The site poses a mixed chemical problem. Aromatic and aliphatic side chains form a greasy patch, and beside it lies a polar surface where positive and negative charges sit close together. A binder that spans both has to cover the patch while finding partners for the polar groups it shields from water. The target is a putative transcriptional regulator from Bacteroidota, possibly a single domain of it, and the binder is a three-helix miniprotein of 68 residues.

Target sequence: MEKLTRQEEKVMQAVWKTGEGAIKDILENYPDKKKPHYNTLATVIKILEPKGYVGHKTFGNVNVYFPLVKQEEYTAQFLSGFVNNYFGNSYKNVVSFFARNEKLSEEDLKDILEMIQKNKEKP

Starting binder sequence: SPNYNDYSKYPMAQAAMVFFYQIKGKMSDKKIIKILESLIEHFEKKGDPDAKMAAKFLKEELEEVKNQ

Predicted complex (target, then binder):
């Protein structure tokens, strides 16, 4: 899977949140409060298409964009590095790290662990 | 040449950002802030270039969460 820049990743977060939409719809779902200009977002989408992350359909004069890579697939490929490099490939260490946070409940710790395990990449 | 926005040189920073987007919208902002502060502190103590970049990116996201 081709690597993204940080800006490209933020645009992909907007694409995944939109599901299927025009540039205007994707811009509305941009993850930062300070949004890029319409033309900047359109330019990034044109970069993401040959990378295989985004496709489009044309309806009259409007392009409707959609993700070609599922967010779960992207997450699984790159989140494993978080566990491997930070926690020594050990979910016990993940739990121990976050369990020391007094403001996190047992349910929160369970939710964090489930997110990490659910997105673990398999061969 | 250095490219600080390019994840290819900063795999831990990328992994930290992927983790952040997993918890965003699934947990309260208060819990996200607490998690981010813990991770930032740890990455700053780790001190290698990848960890420093992770801390930098998480600090930027912390500011976004606090200002929303």

All structures here are computer predictions, and every effect is calculated from the modelled interface, not measured. Each variant carries one or two swaps in the binder and is compared with the working design, the best one up to that point.

## Variant 1: Leu39Glu

Leu39Glu gives a much lower predicted affinity. Leu39, in helix 2, rests against the target's Phe82, Phe97 and Phe98, and with glutamate there the complex cannot be modelled reliably. A carboxylate among aromatic rings would probably give up its water with no partner in return. Leucine stays.

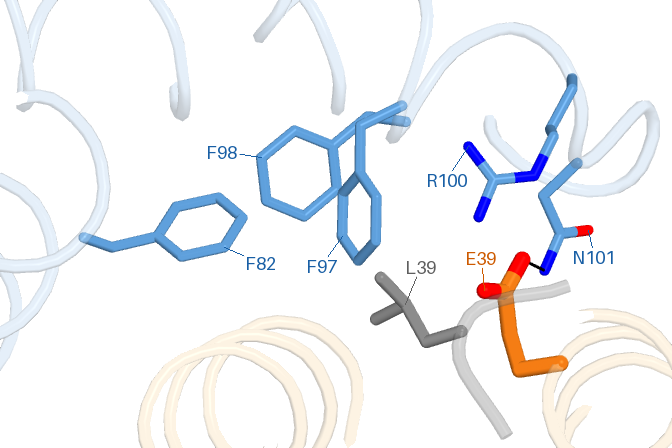
Leu39Glu beside the target's Phe82, Phe97 and Phe98, with the old side chain in gray, the new one in orange and target residues in blue. Each close-up shows one of several predicted models, with close polar atoms joined by dashes; the text follows the consensus of the predictions, so the two can differ.

## Variant 2: Lys31Leu

With Lys31Leu, predicted affinity is lower. This helix 2 lysine forms a salt bridge with the target's Asp108. Leucine still touches the aspartate but cannot pair with its charge, and nearby the binder's Ile35 loses contact with the target's Leu104. The missing bridge is the likely cost, and the swap is dropped.

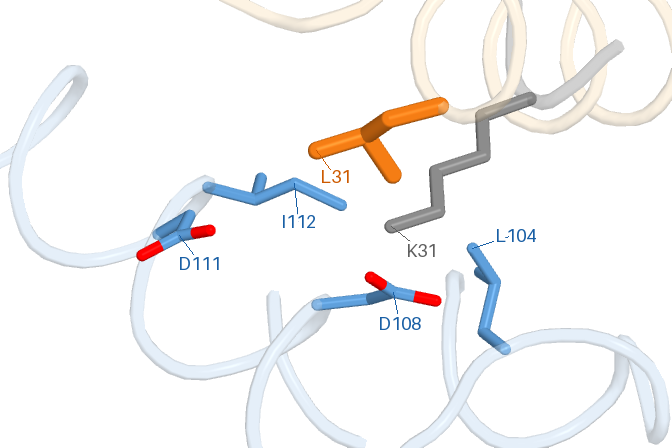
Lys31Leu with the target's Leu104, Asp108, Asp111 and Ile112.

## Variant 3: Met17Trp

Met17Trp lowers predicted affinity. Met17, in helix 1, only grazes the target's Arg6 and Glu9, whereas tryptophan lies against both and reaches Lys10. Other contacts rearrange, with the binder's Leu39 leaving the target's Phe82. A bulky ring among charged residues may disturb the fit more than it adds, so methionine remains.

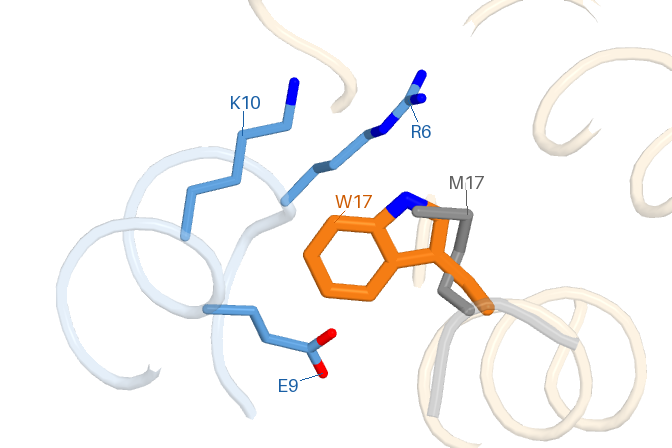
Met17Trp with the target's Arg6, Glu9 and Lys10.

## Variant 4: Phe57Glu

Predicted affinity falls sharply with Phe57Glu. Phe57, in helix 3, lies against the target's Arg6. Glutamate could in principle pair with arginine, but the variant yields no dependable model of the complex. The ring may supply a flat face for the arginine, or support the binder's own fold. It is retained.

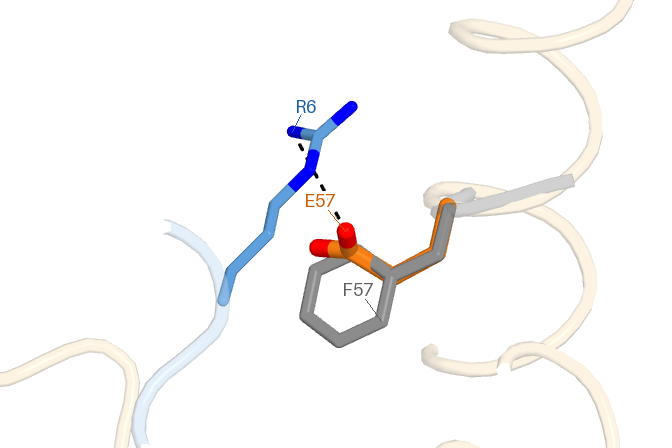
Phe57Glu next to the target's Arg6.

## Variant 5: Glu61Leu

Glu61Leu leaves predicted affinity far lower and is discarded. Glu61, in helix 3, makes salt bridges with the target's Arg6 and Lys10, although it also sits near the like charge of Asp32. With leucine, the binder's placement becomes uncertain. The two attractions appear to be worth more than relief from the repulsion.

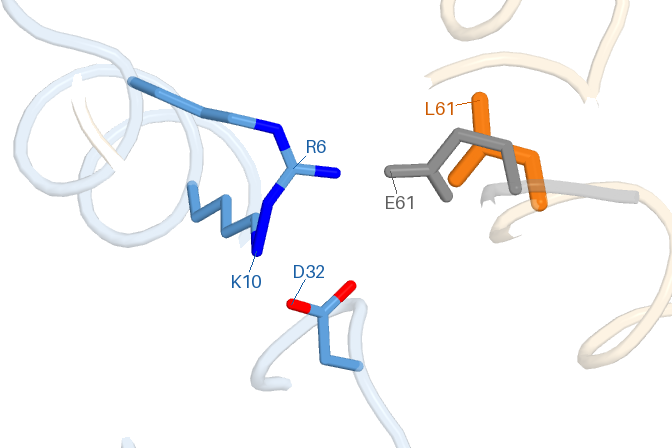
Glu61Leu with the target's Arg6, Lys10 and Asp32.

## Variant 6: Ala15Pro

Ala15Pro raises predicted affinity and enters the working design. Ala15, in helix 1, touches only the target's Phe82, while proline meets Phe78 and Gly81 as well. The binder's Gln14 also gains a hydrogen bond to the target's Glu9, though a few contacts lapse elsewhere. Proline often disrupts helices, but it is tolerated near their start, and here its compact ring probably fills the space over the small glycine.

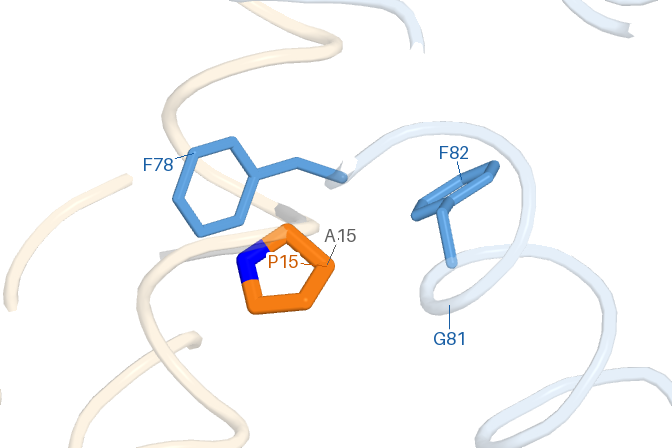
Ala15Pro with the target's Phe78, Gly81 and Phe82.

## Variant 7: Lys24Tyr

Lys24Tyr leaves predicted affinity about the same. Lys24, in helix 1, donates a hydrogen bond to the backbone of the target's Pro31, and tyrosine leans against that proline instead. One kind of contact seems to compensate for the other, and the working design keeps lysine.

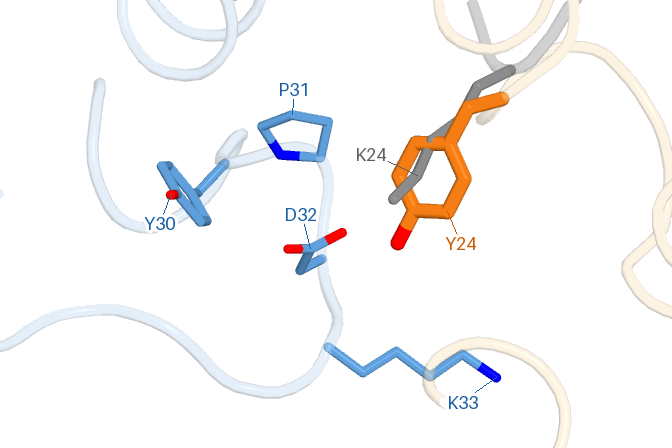
Lys24Tyr with the target's Tyr30, Pro31, Asp32 and Lys33.

## Variant 8: Lys46Gln

Predicted affinity is essentially unchanged by Lys46Gln. Both side chains reach from helix 2 to the target's Tyr86, which suggests that this contact needs no positive charge. A few contacts shift around the target's Leu104, without net benefit. The swap is not carried forward.

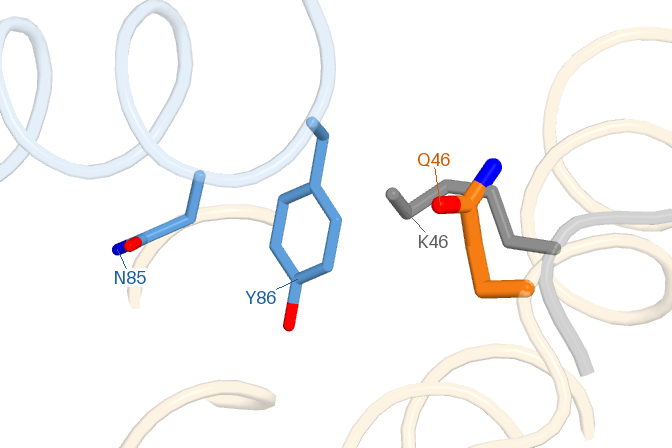
Lys46Gln beside the target's Asn85 and Tyr86.

## Variant 9: Pro15Ala + His42Glu

Together, Pro15Ala + His42Glu give a lower predicted affinity. Returning to alanine gives up contact with the target's Phe78 and Gly81. In helix 2, His42 hydrogen-bonds to the backbone of the target's Tyr86 and touches Phe87 and Phe97. Glutamate keeps only Phe97 of these, and adds a salt bridge to Arg100.

Undoing the proline could explain the decline by itself, so the effect of the glutamate remains open. Neither swap is adopted.

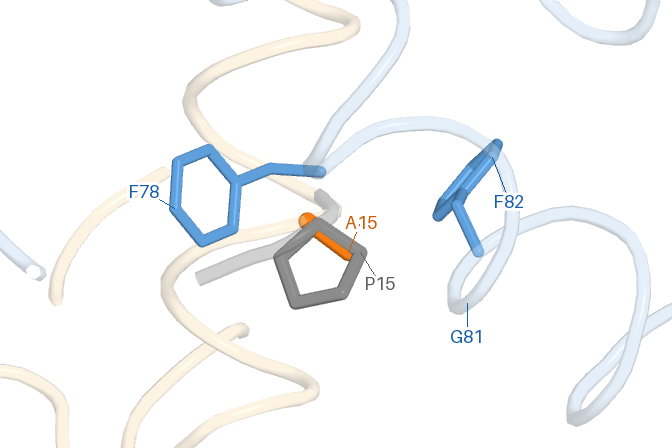
Pro15Ala with the target's Phe78, Gly81 and Phe82.

## Variant 10: Ser38Ala

Ser38Ala makes no appreciable difference to predicted affinity. Ser38, in helix 2, touches the target's Phe97 and hydrogen-bonds to Asn101, and alanine keeps only the first contact. The bond evidently adds little, perhaps because water can satisfy the asparagine equally well. Serine stays.

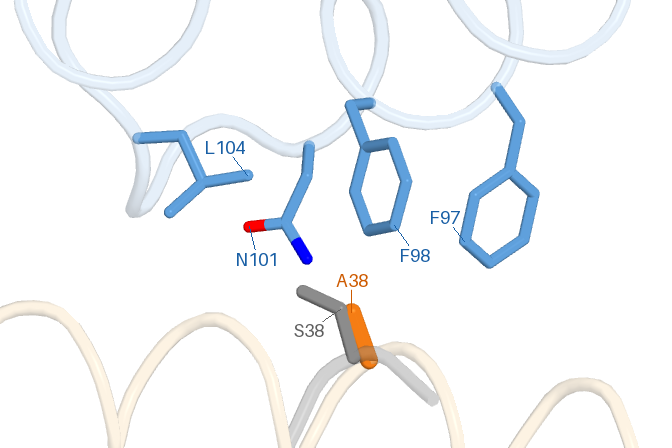
Ser38Ala with the target's Phe97, Phe98, Asn101 and Leu104.

## Variant 11: Tyr21Leu + Met27Phe

Predicted affinity is higher with Tyr21Leu + Met27Phe, and both swaps are carried forward. In helix 1, Tyr21 lies against the target's Lys10 and Gln13, and leucine adds Glu9. In the following loop, Met27 touches the target's Asp111 and Ile112, while phenylalanine meets Asp108 and Ile112. The binder's Lys24 also gains a salt bridge to the target's Asp32, although some helix 2 contacts are lost.

Leucine may fit better along the carbon stems of the polar side chains, and phenylalanine may cover the isoleucine more fully. Neither is tested alone, so the gain belongs to the pair.

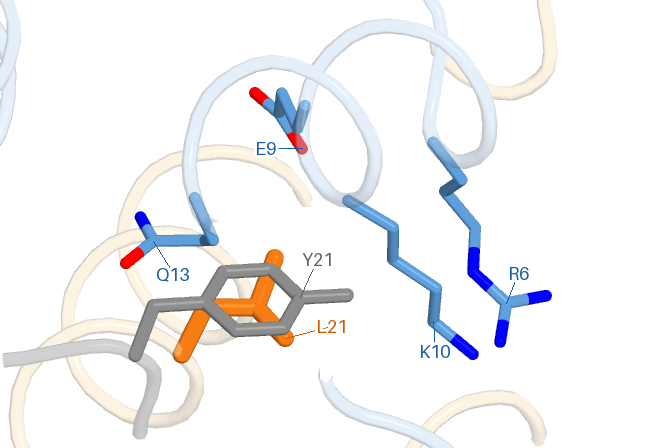
Tyr21Leu with the target's Arg6, Glu9, Lys10 and Gln13.

## Variant 12: Gly25Glu

Gly25Glu brings a higher predicted affinity. Gly25, in helix 1, has no lasting contact with the target. Glutamate reaches across to hydrogen-bond with the target's Gln13 and Gln71, and the binder's Gln22 gains a bond to Gln13 too. A carboxylate is a good acceptor for these amides, and replacing glycine may also steady the helix. The working design takes on the swap.

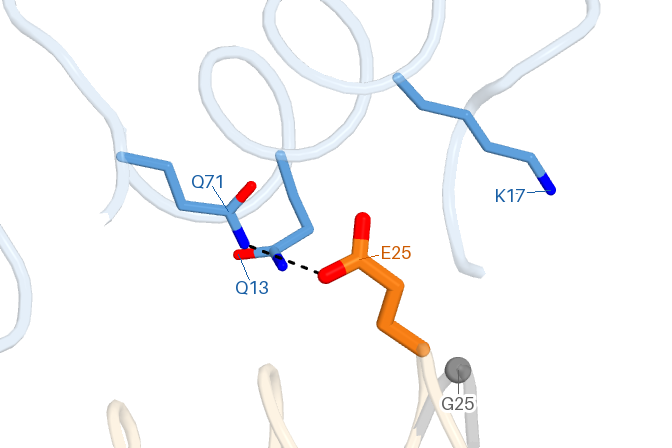
Gly25Glu with the target's Gln13, Lys17 and Gln71.

## Variant 13: Ser38Met + Lys46Glu

The pair Ser38Met + Lys46Glu lowers predicted affinity and is set aside. Methionine extends to the target's Phe98 while still touching Phe97 and Asn101, but lacks serine's hydrogen bond. Glutamate at 46 loses the contact that lysine makes with the target's Tyr86.

The earlier neutral swaps at these positions suggest that neither the hydrogen bond nor the positive charge is essential. Crowding by methionine or the lost tyrosine contact is a likelier cause, but the two cannot be separated.

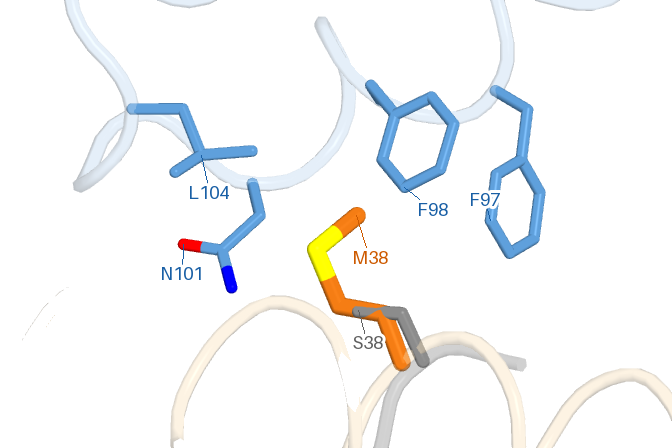
Ser38Met with the target's Phe97, Phe98, Asn101 and Leu104.

## Variant 14: Ala16Arg + Lys26Phe

With Ala16Arg + Lys26Phe, predicted affinity is much lower. Both positions are in helix 1, where Ala16 just brushes the target's Phe82 and Lys26 lies along Met115. The variant has no trustworthy bound structure to inspect. A long, charged arginine beside the aromatic patch is a plausible problem, but the phenylalanine could also be responsible. Both swaps are dropped.

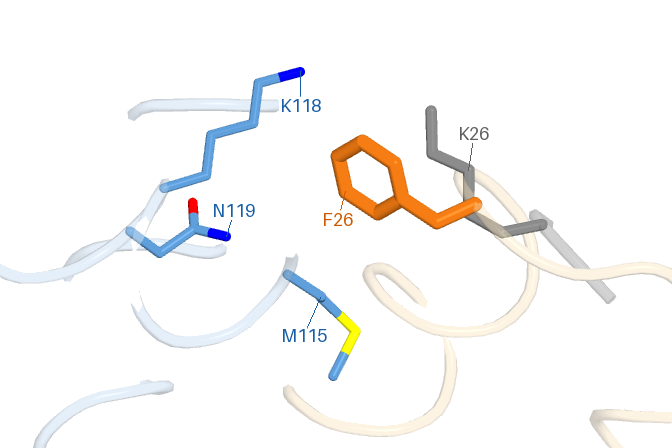
Lys26Phe with the target's Met115, Lys118 and Asn119.

## Variant 15: Glu25Met

Glu25Met takes predicted affinity far below that of the working design, and the binding arrangement is no longer predicted with confidence. Methionine cannot reproduce glutamate's hydrogen bonds to the target's Gln13 and Gln71. Earlier designs form a complex with glycine here, so the missing bonds may be only part of the cause, with greasy bulk between two amides adding a penalty. Glutamate remains.

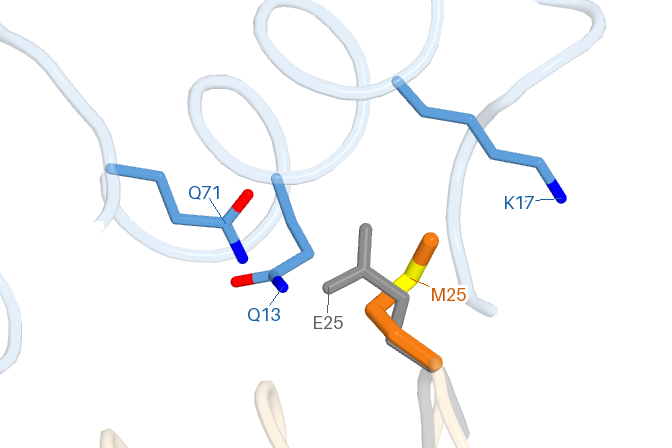
Glu25Met laid onto the earlier design's pose, with the target's Gln13, Lys17 and Gln71.

## Variant 16: Tyr7Phe + Ile23Gln

A large drop in predicted affinity follows Tyr7Phe + Ile23Gln. Tyr7, in the opening loop, rests against the target's Thr5, Arg6 and Glu9 and hydrogen-bonds to the last. Ile23, in helix 1, contacts the target's Met115. The swaps remove a hydroxyl from a polar setting and put an amide into a nonpolar one. Either could hurt, and the modelled complex is too uncertain to show which. Neither is kept.

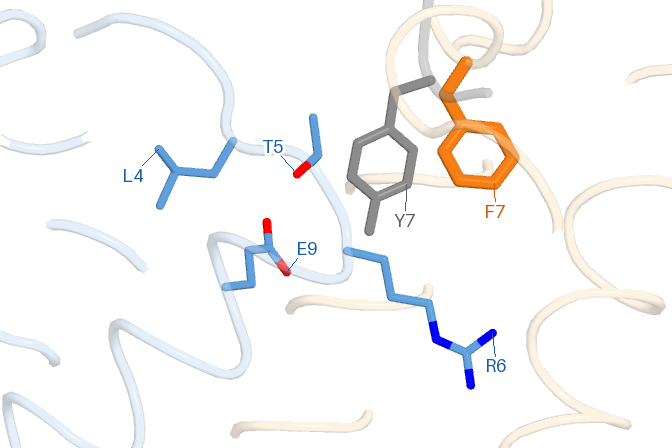
Tyr7Phe with the target's Leu4, Thr5, Arg6 and Glu9.

## Variant 17: Glu61Leu

Glu61Leu, now made in the updated working design, again gives a much lower predicted affinity. This time the complex can be inspected: leucine hardly reaches the target's Arg6, and the salt bridges to Arg6 and Lys10 are gone. Distant contacts shift too, with the binder's Pro15 leaving the target's Phe78. The bridges probably help position the whole binder, and glutamate is retained.

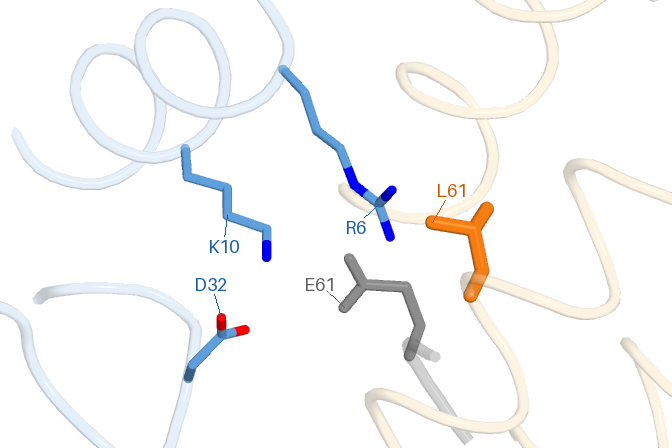
Glu61Leu among the target's Arg6, Lys10 and Asp32.

## Variant 18: Phe19Val

Predicted affinity is lower with Phe19Val. From helix 1, Phe19 reaches deep into the greasy patch, meeting the target's Leu79, Phe82, Phe98, Ile112 and Ile116. Valine touches only Phe82. It is hydrophobic too, but apparently too short to fill the space, so phenylalanine stays.

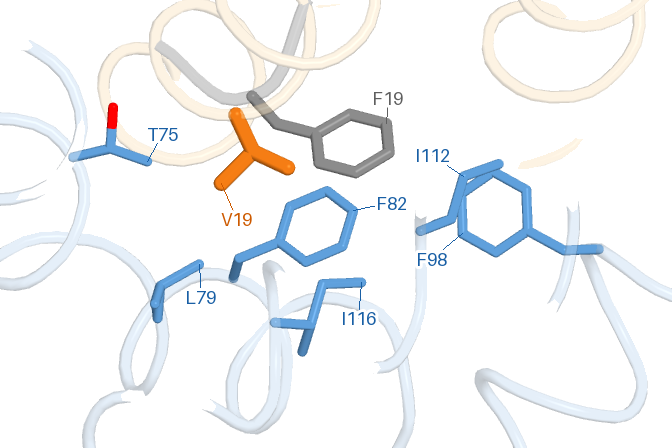
Phe19Val with the target's Leu79, Phe82, Phe98, Ile112 and Ile116.

## Variant 19: Glu64Arg

Glu64Arg results in a far lower predicted affinity. Glu64, in helix 3, sits near the like charge of the target's Asp32 and hydrogen-bonds to the backbone of Lys33 and Lys34. Arginine forms a salt bridge with Asp32, but loses those backbone bonds and brings positive charge close to the target's Arg6 and Lys10. The wider surroundings seem to matter more than the single new pairing, and the swap is rejected.

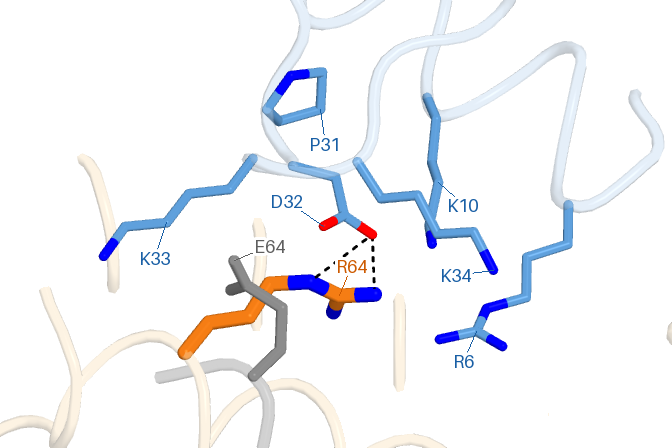
Glu64Arg with the target's Arg6, Lys10, Asp32, Lys33 and Lys34.

## The final design

The best design overall is variant 12, which carries Ala15Pro + Tyr21Leu + Gly25Glu + Met27Phe. Its predicted affinity is much higher than that of the starting binder, and its interface is modelled with confidence.

Final binder sequence: SPNYNDYSKYPMAQPAMVFFLQIKEKFSDKKIIKILESLIEHFEKKGDPDAKMAAKFLKEELEEVKNQ

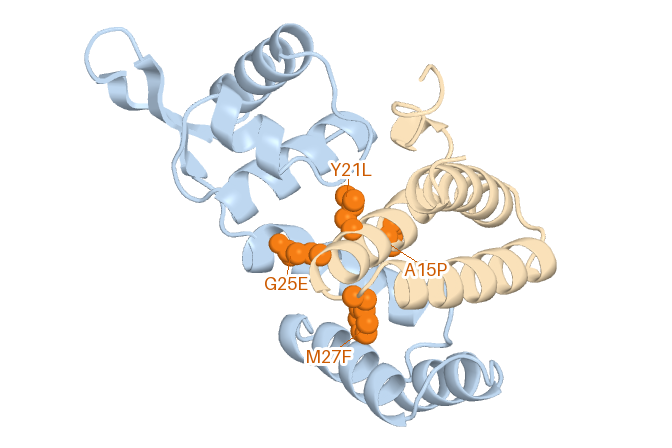
The whole final complex, with the target in pale blue, the binder in pale orange and the side chains that differ from the start as orange spheres.

## What this target wants

On the greasy patch around the target's Phe82 and Phe98, the predictions favor nonpolar side chains of the right size: a large ring at binder position 19, leucine at 39 and a compact proline at 15. Leu21 and Phe27 are favored as a pair.

On the polar surface, they favor matched partners. The binder's Glu61 pairs with the target's Arg6 and Lys10, while Phe57 lies against Arg6. Glu64 accepts bonds from the backbone of the target's Lys33 and Lys34, Glu25 bridges the target's Gln13 and Gln71, and Lys31 meets the target's Asp108. Binder positions 24, 38 and 46 are more forgiving, accepting tyrosine, alanine and glutamine respectively with little predicted change.

The predictions argue against placing a carboxylate at binder position 39 or 57, shrinking Phe19, putting tryptophan at 17, and replacing the charged partners at 25, 31 or 61 with greasy side chains. They also disfavor reversing the charge at 64, where an apparent repulsion lies within surroundings that otherwise suit glutamate.